The starting design is an 88-residue helical minibinder modelled against the ribonuclease P protein component from Candidatus Yanofskybacteria, with its second helix forming most of the interface. The effects described here come from comparing computed complexes, so neither structures nor outcomes are measured.

Target sequence: MALSKQYRLKKDREFKSVFKNGKAFEANFLFIRIKPNGLKVSRFGIAAPSKIFKKAAARNAVKRTVTEALMADMDRIMPGYDVVVGFRKPPVEGSLIKNELLGILKKTKLI

Starting binder: HKPMSEAEHLDWLENSGLSPYELLAYADQLAAESEAEEQPEIQRLLDEMAAMQEAVGGGPFSKAQRRVFNRKAARVLALLDRAEAARQ

Here is the predicted structure of the unmutated complex.
């Protein structure tokens, strides 16, 4: 499952702007950066560093898990923000990703 | 549109407030989206950054370590900017 085009940060400029101007929130193995975007939708980028997830299959799996979690609750996520979801380290288990992501989204009031 | 120099990237990074983890994630993601991804120097620098973070085991960098880390990141970003400019 992939995010619909309207929900993706696609340009390097957009991605860079979230890192430059966004507010940071950190958890155990995830971080997010959040920036208001002035649009009617929220957009998401996923940073899963290849130096943390050395196998492409593992990197794609964690990106897919984040994507699926976002899509499952997209209608409940507050619109109007550019968001980067990033990994600080690999999760102990992939099953932990959804709950940590949901926790950060609640803490930041995006849900 | 103009590529930033390594020194300009370093200045931005030192004023950005990005943590080392965020900076590695940022640089690695930009490299992954670039056709310059296979450049040996970019991959070597990213490997060195990751190794530095592993060596501190979740602890903070010293001032000197952070400076070295930021210079490596600035070099990656400058190389990516040059590659992007060459495609346009």
């Amino acid at each position: 499952m992939a995010l619909s085009k309207q929900y993706r940060l696609k340009k390097d400029r957009e991605f860079k702007s979230v890192f430059k101007n966004g507010k940071a929130f950190e958890a155990n193995f995830l971080f997010i950066r959040i920036k208001p975007n002035g649009l009617k939708v929220s957009r998401f980028g996923i940073a899963a560093p290849s130096k943390i997830f050395k196998k492409a299959a593992a990197r794609n799996a964690v990106k897919r898990t984040v994507t699926e979690a976002l899509m499952a609750d997209m209608d409940r996520i507050m619109p109007g923000y550019d968001v980067v979801v990033g990994f600080r380290k690999p999760p102990v288990e992939g099953s932990l990703i959804k709950n940590e992501l949901l926790g950060i989204l609640k803490k930041t009031k995006l849900i | 549109h103009k590529p930033m120099s390594e020194a300009e990237h370093l200045d931005w990074l030192e004023n950005s407030g990005l943590s080392p983890y965020e900076l590695l994630a940022y640089a690695d993601q930009l490299a992954a989206e670039s056709e310059a991804e296979e450049q040996p120097e970019i991959q070597r620098l990213l490997d060195e950054m990751a190794a530095m973070q592993e060596a501190v085991g979740g602890g903070p960098f010293s001032k000197a370590q952070r400076r070295v880390f930021n210079r490596k990141a600035a070099r990656v970003l400058a190389l990516l900017d040059r590659a992007e400019a060459a495609r346009q």

On the binder's second helix, Tyr26 and Leu30 rest against target Phe15 and Lys16, Glu22 and Ala25 meet target Phe31, and Asp28 hydrogen-bonds to target Ser50. The third helix gathers around target Lys51. Each round alters the baseline, the best design so far, and residues belong to the binder unless marked as the target's.

Round 1 swaps Glu33 to Met, Ser34 to Ala, Phe61 to Met and Leu79 to Ile, and comes out ahead in the prediction, becoming the baseline. On the second helix, Glu33 only grazes target Asp12, whereas Met33 lies against target Lys11, Asp12 and Phe15. Trading a like charge for a flexible hydrophobic chain probably helps. The other positions make no lasting contact.

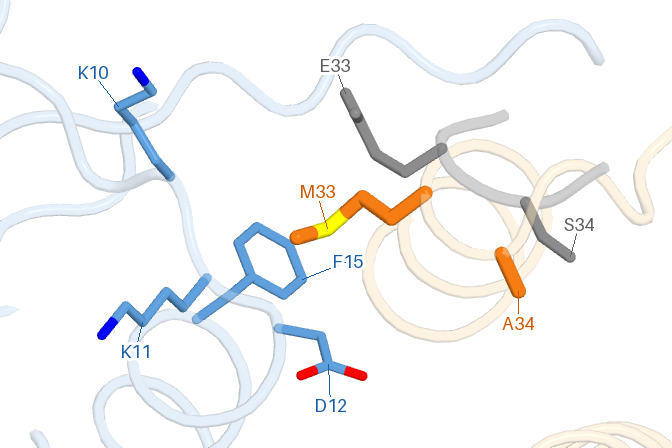
Glu33 to Met and Ser34 to Ala near target Asp12 and Phe15, with old side chains gray, new ones orange and target residues blue. Only one of the repeated predictions is pictured each time, with dashes for its possible hydrogen bonds; only those that persist from model to model count as bonds in the text.

Round 2 swaps Glu54 to Arg and Gly58 to Asp. The pair finishes ahead and is kept. Neither old residue holds the target, but Asp58, in a loop, forms a salt bridge with target Lys89. That may outweigh placing the third helix's Arg54 near the like charge of target Lys54.

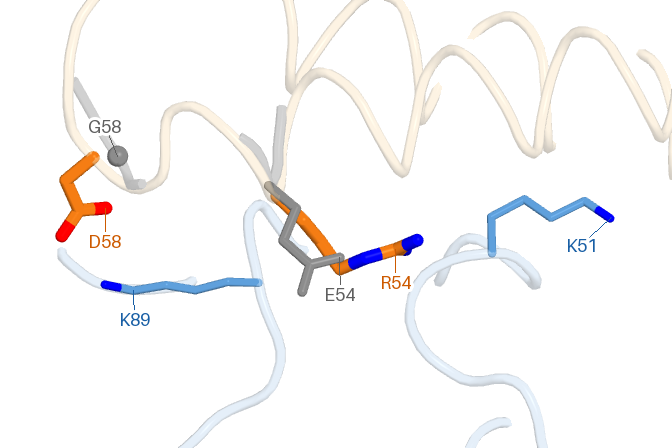
Gly58 to Asp and Glu54 to Arg, with target Lys51 and Lys89.

In round 3, Leu24 to Phe, Tyr26 to Phe and Asp28 to Glu put the design far behind. Phe24 leaves target Ile52 for Pro49 and Lys51, Phe26 loses target Lys16, and Glu28 preserves the aspartate's contacts. Although Asp81 gains a salt bridge to target Lys16, Gln43, Leu46 and Asp47 all release target Lys51, perhaps because the bulkier Phe24 intrudes there.

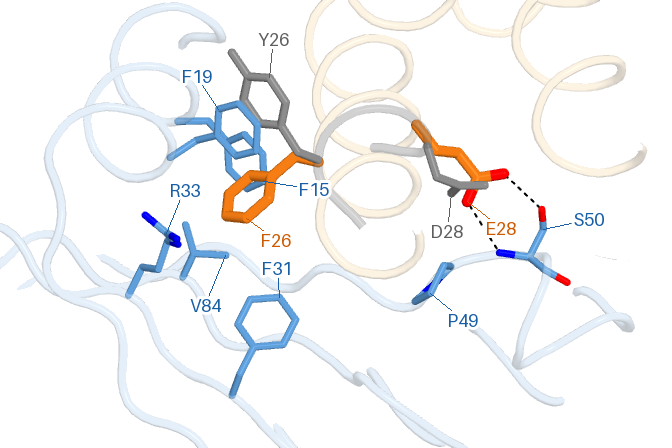
Asp28 to Glu and Tyr26 to Phe, with target Phe15, Phe19, Pro49 and Ser50.

Round 4, with Tyr26 to Gln and Met33 to Ser, falls well behind in the prediction. Of tyrosine's contacts with target Phe15, Lys16 and Phe19, glutamine keeps only the last, while Ser33 just brushes target Asp12. Both polar replacements withdraw from target Phe15, suggesting that this ring needs nonpolar cover.

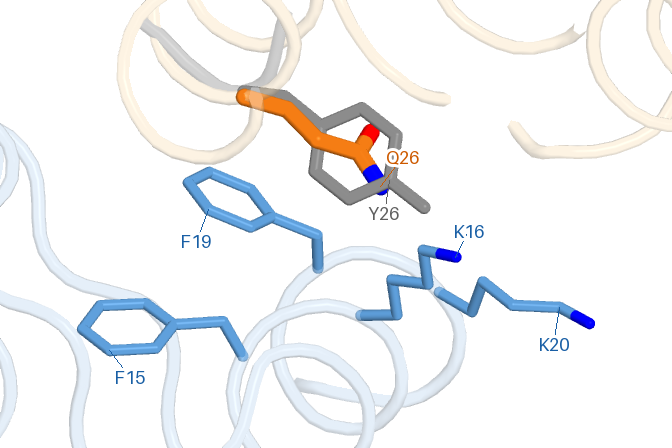
Tyr26 to Gln beside target Phe15, Lys16, Phe19 and Lys20.

Round 5 swaps Tyr21 to Met, Ala31 to Arg, Met33 to Glu and Ala50 to Asp, and lands far behind. Its placement is too uncertain to read new contacts. It gives up the tyrosine that lies against target Arg88 and returns an acid to the position beside target Asp12, either of which could hurt.

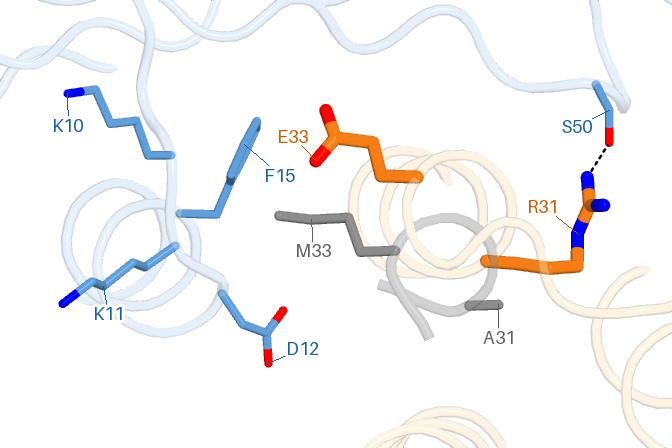
Met33 to Glu and Ala31 to Arg, with target Asp12, Phe15 and Ser50.

Round 6 combines Glu22 to Ala, Ala25 to Phe and Met33 to Leu, and the prediction leaves it far behind, without a reliable pose. Alanine cannot reproduce Glu22's salt bridge to target Arg33, and phenylalanine may not fit where little Ala25 meets target Phe31.

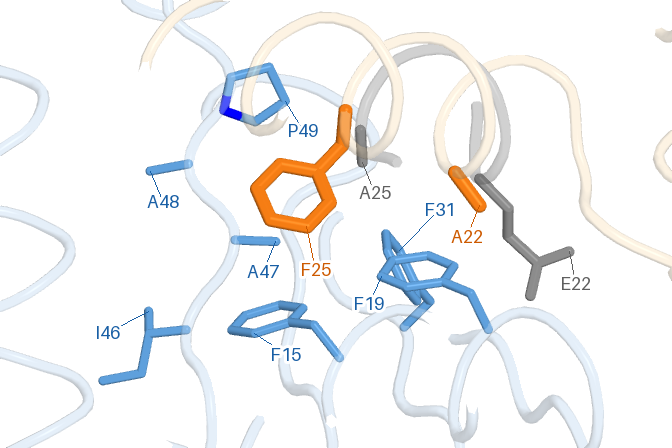
Ala25 to Phe and Glu22 to Ala, with target Phe19, Phe31 and Pro49.

Round 7 brings Glu22 to Met, Leu24 to Gln, Tyr26 to Phe and Gln43 to Leu, and trails by a wide margin. The binder shifts. Met22 lacks the bridge to target Arg33, Gln24 leaves target Ile52, and Leu43 cannot hydrogen-bond to target Lys51. Phe26 newly reaches target Phe31, Arg33 and Val84, but Asp28 loses its packing against target Pro49 and Ser50. The fresh contacts apparently do not make up for the old arrangement.

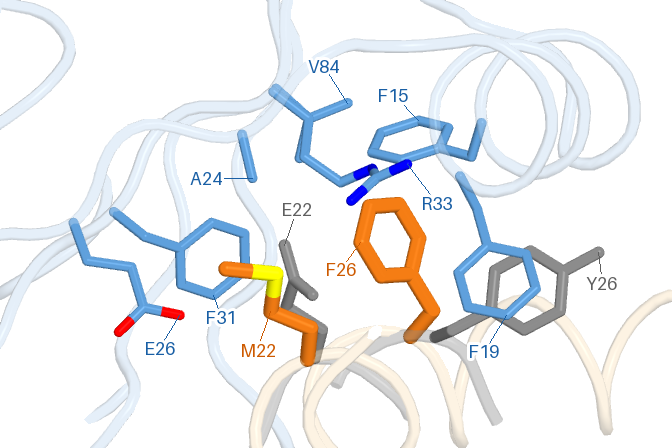
Tyr26 to Phe and Glu22 to Met, with target Phe19, Glu26, Phe31 and Arg33.

With Trp12 to Asp, Tyr21 to Asp and Met33 to Glu, round 8 comes out far behind. The new aspartates form salt bridges to target Lys20 and Arg88, where the aromatic rings previously lay. However, Asp21 sits near the like charge of target Glu26, Glu33 only skims target Asp12 and Phe15, and Leu24 loses target Ile52. Charge pairing seems a poor substitute for this packing.

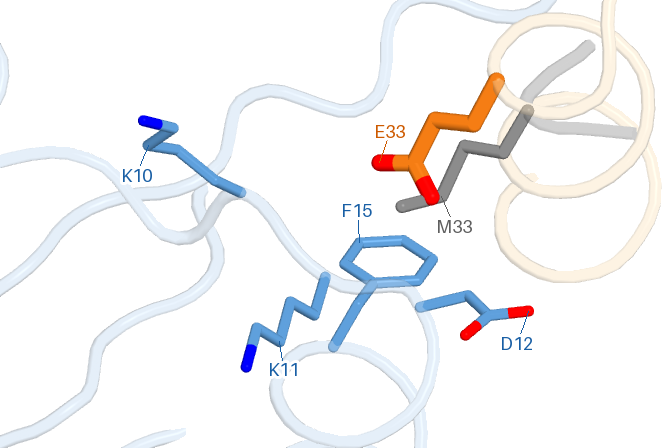
Met33 to Glu beside target Lys10, Lys11, Asp12 and Phe15.

Round 9 swaps Glu22 to Ser, Ala25 to Thr and Leu46 to Ala. It ends far behind, with no dependable placement. Possible costs are the removed acid facing target Arg33, a branched side chain beside target Phe31, and less surface against target Lys51.

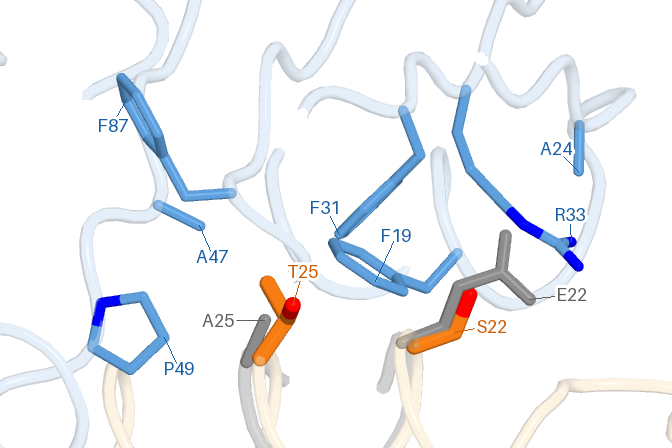
Ala25 to Thr and Glu22 to Ser, overlaid on the baseline's pose, with target Phe31 and Arg33.

In round 10, Ala25 to Met, Gln29 to Ile and Gln43 to Glu drop the design far behind, and its position is unresolved. The old residues touch target Phe31, Phe15 and Lys51, respectively. Crowding at position 25 is again plausible, though the companion swaps could be responsible.

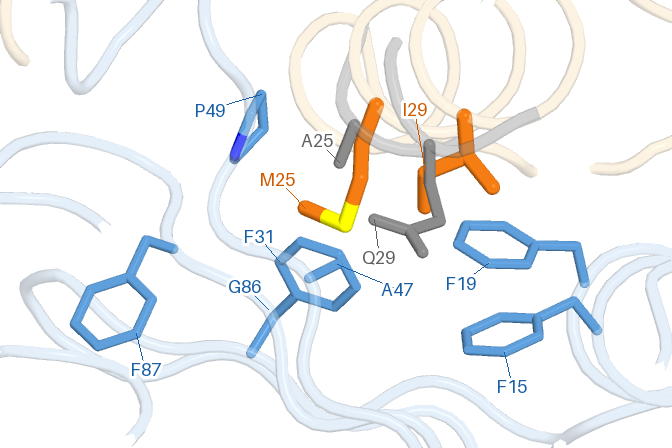
Ala25 to Met and Gln29 to Ile, with target Phe15, Phe19 and Phe31.

Round 11 swaps Ala25 to Lys, Tyr26 to Ile and Asp47 to Gln, and is predicted far behind, with no trustworthy pose. It puts a long, charged chain where alanine meets target Phe31, removes the ring lying on target Phe15 and Phe19, and neutralizes the acid paired with target Lys51. Any of these might unseat the binder.

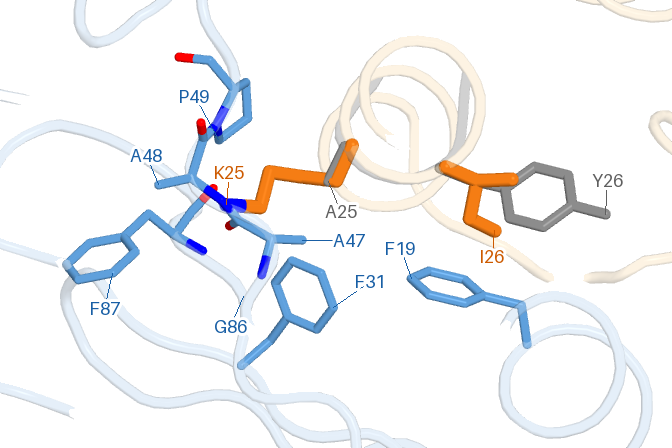
Tyr26 to Ile and Ala25 to Lys, superimposed on the baseline's pose, with target Phe19 and Phe31.

Round 12, with Ser19 to Ala, Gln29 to Gly and Gln43 to Asn, comes out ahead and becomes the baseline. Ala19, in a loop, sheds a faint contact with target Glu26, Gly29 retains little of glutamine's contact with target Phe15, and Asn43 still hydrogen-bonds to target Lys51. Meanwhile, Tyr21 gains a hydrogen bond to target Glu26 and contact with target Phe31, and Glu22 settles against target Arg33. Less bulk may let the second helix seat better.

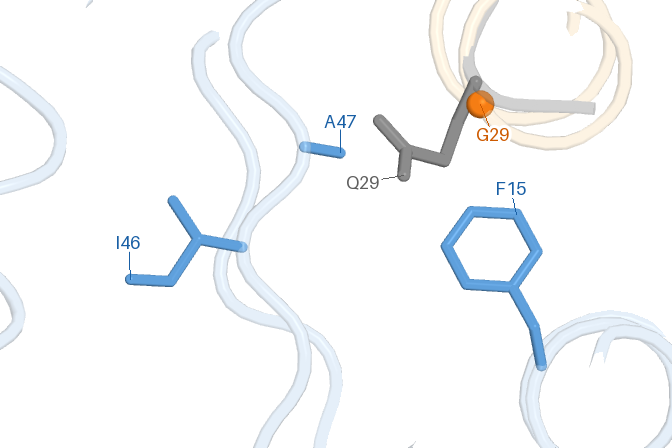
Gln29 to Gly beside target Phe15, Ile46 and Ala47.

Round 13 swaps Asp28 to Phe and Met33 to Val, and the prediction puts it behind. Phe28 lies along target Pro49, Ser50 and Lys51 but cannot make the hydrogen bonds to target Ser50, while the shorter Val33 misses target Phe15. Those losses probably outweigh a new bond from Arg54 to the backbone of target Lys51.

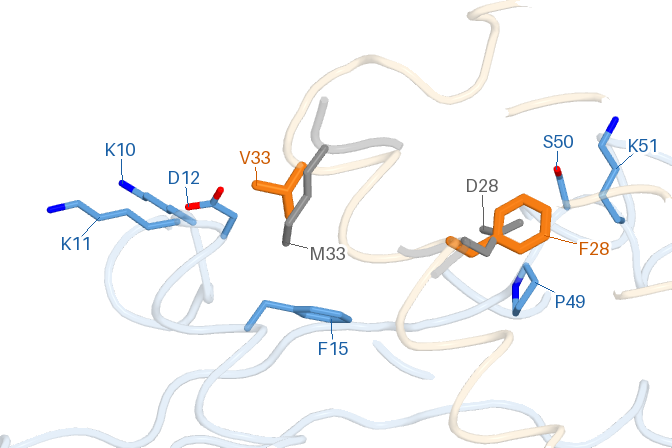
Asp28 to Phe and Met33 to Val, with target Asp12, Phe15, Pro49 and Ser50.

Gly29 to Arg, Met33 to Phe, Leu46 to Met and Asp47 to Ser leave round 14 behind. Arg29 reaches target Phe15 and the backbone of target Lys10, and Met46 stays against target Lys51. The likelier costs are that Phe33 and Leu30 lose target Phe15, and that Ser47 forfeits salt bridges to target Lys51 and Lys54.

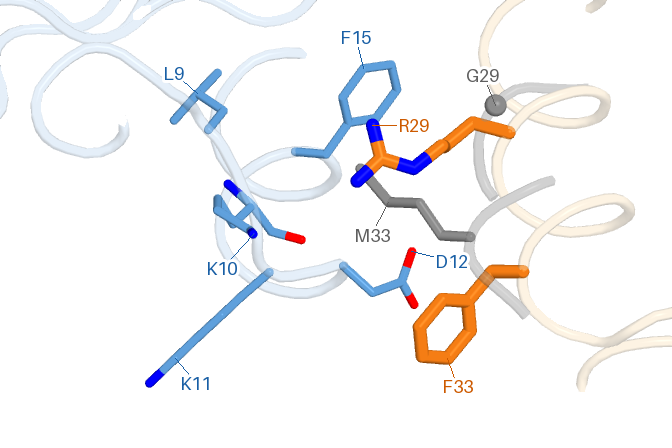
Gly29 to Arg and Met33 to Phe, with target Lys10, Asp12 and Phe15.

Round 15 swaps Leu30 to Phe, Ala32 to Met, Asn43 to Gly and Asp47 to Glu, finishing far behind. Phe30 adds contact with target Asp12, and Met32 spreads over target Pro49, Ser50 and Arg59. Yet Tyr26 loses target Phe15, Glu37 loses its bridge to target Arg59, and neither Gly43 nor Glu47 keeps its predecessor's bond to target Lys51. The added bulk may displace better interactions.

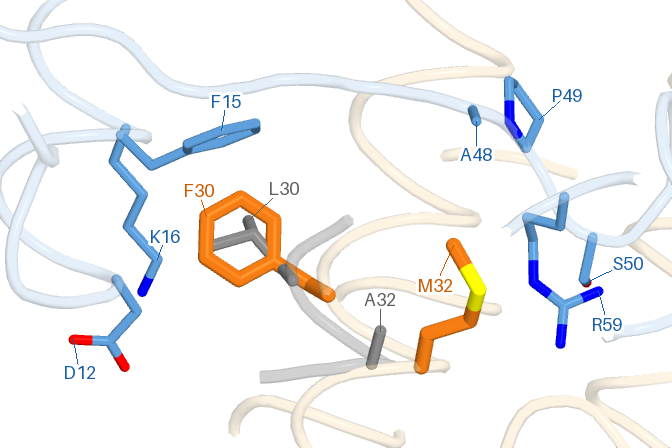
Leu30 to Phe and Ala32 to Met, with target Phe15, Lys16, Ser50 and Arg59.

Round 16 swaps Lys2 to Arg and Ala32 to Glu, moves ahead in the prediction and is carried forward. Position 2 stays clear of the target. On the second helix, Ala32 hardly reaches target Arg59, while Glu32 forms salt bridges to both target Arg59 and Lys63. Matching this basic patch is the likely benefit, though the swaps are not separated.

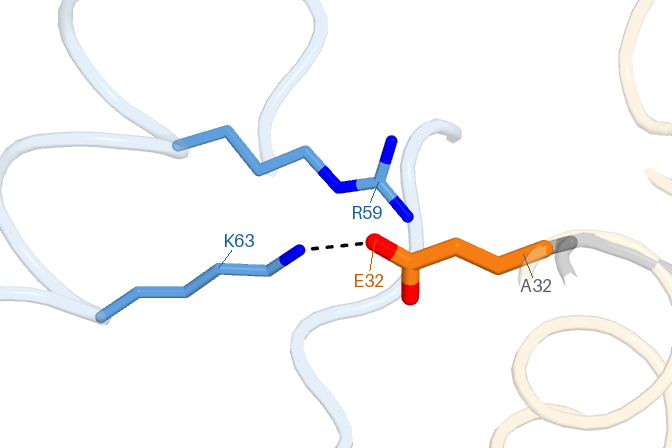
Ala32 to Glu with target Arg59 and Lys63.

In round 17, Asp28 to Tyr and Leu46 to Ala come out behind. Ala46 still meets target Lys51, but Tyr28 only grazes target Pro49, surrendering the hydrogen bonds to target Ser50 and a salt bridge to target Arg59. As with phenylalanine, a ring seems ill suited to this polar site.

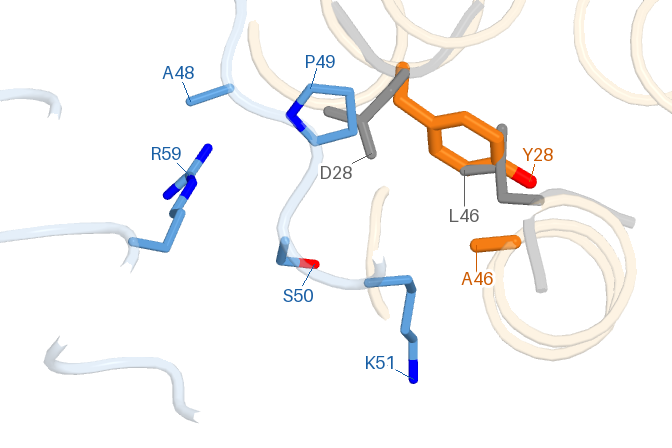
Asp28 to Tyr and Leu46 to Ala, with target Pro49, Ser50, Lys51 and Arg59.

The best design carries the swaps from rounds 1, 2, 12 and 16. It comes out far ahead of the start, with a confidently predicted interface.

Final binder: HRPMSEAEHLDWLENSGLAPYELLAYADGLAEMAEAEEQPEINRLLDEMAAMQRAVGDGPMSKAQRRVFNRKAARVLAILDRAEAARQ

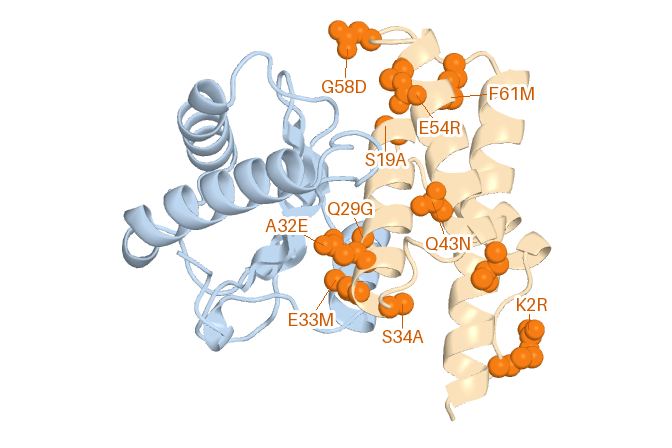
The final complex, with the target pale blue, the binder pale orange and side chains that differ from the start as orange spheres.

The predictions favor a second helix with nonpolar side chains over target Phe15, Phe19 and Phe31: Tyr26, Leu30 and Met33 on the first of these, with Tyr26 also covering the second, and Tyr21 and Ala25 on the third. Positions 25 and 29 appear best kept small. Around this core they favor acids facing basic residues, with Glu22 at target Arg33, Glu32 at target Arg59 and Lys63, and Asp58 at target Arg88 and Lys89. Asp28 supplies hydrogen bonds to target Ser50, while Asn43, Leu46 and Asp47 hold target Lys51.

Designs fare worse in the prediction when they enlarge Ala25, replace Tyr26 or Met33, remove the acid at 22 or 28, or loosen the hold on target Lys51. Because swaps always come in groups, these are recurring patterns rather than isolated effects.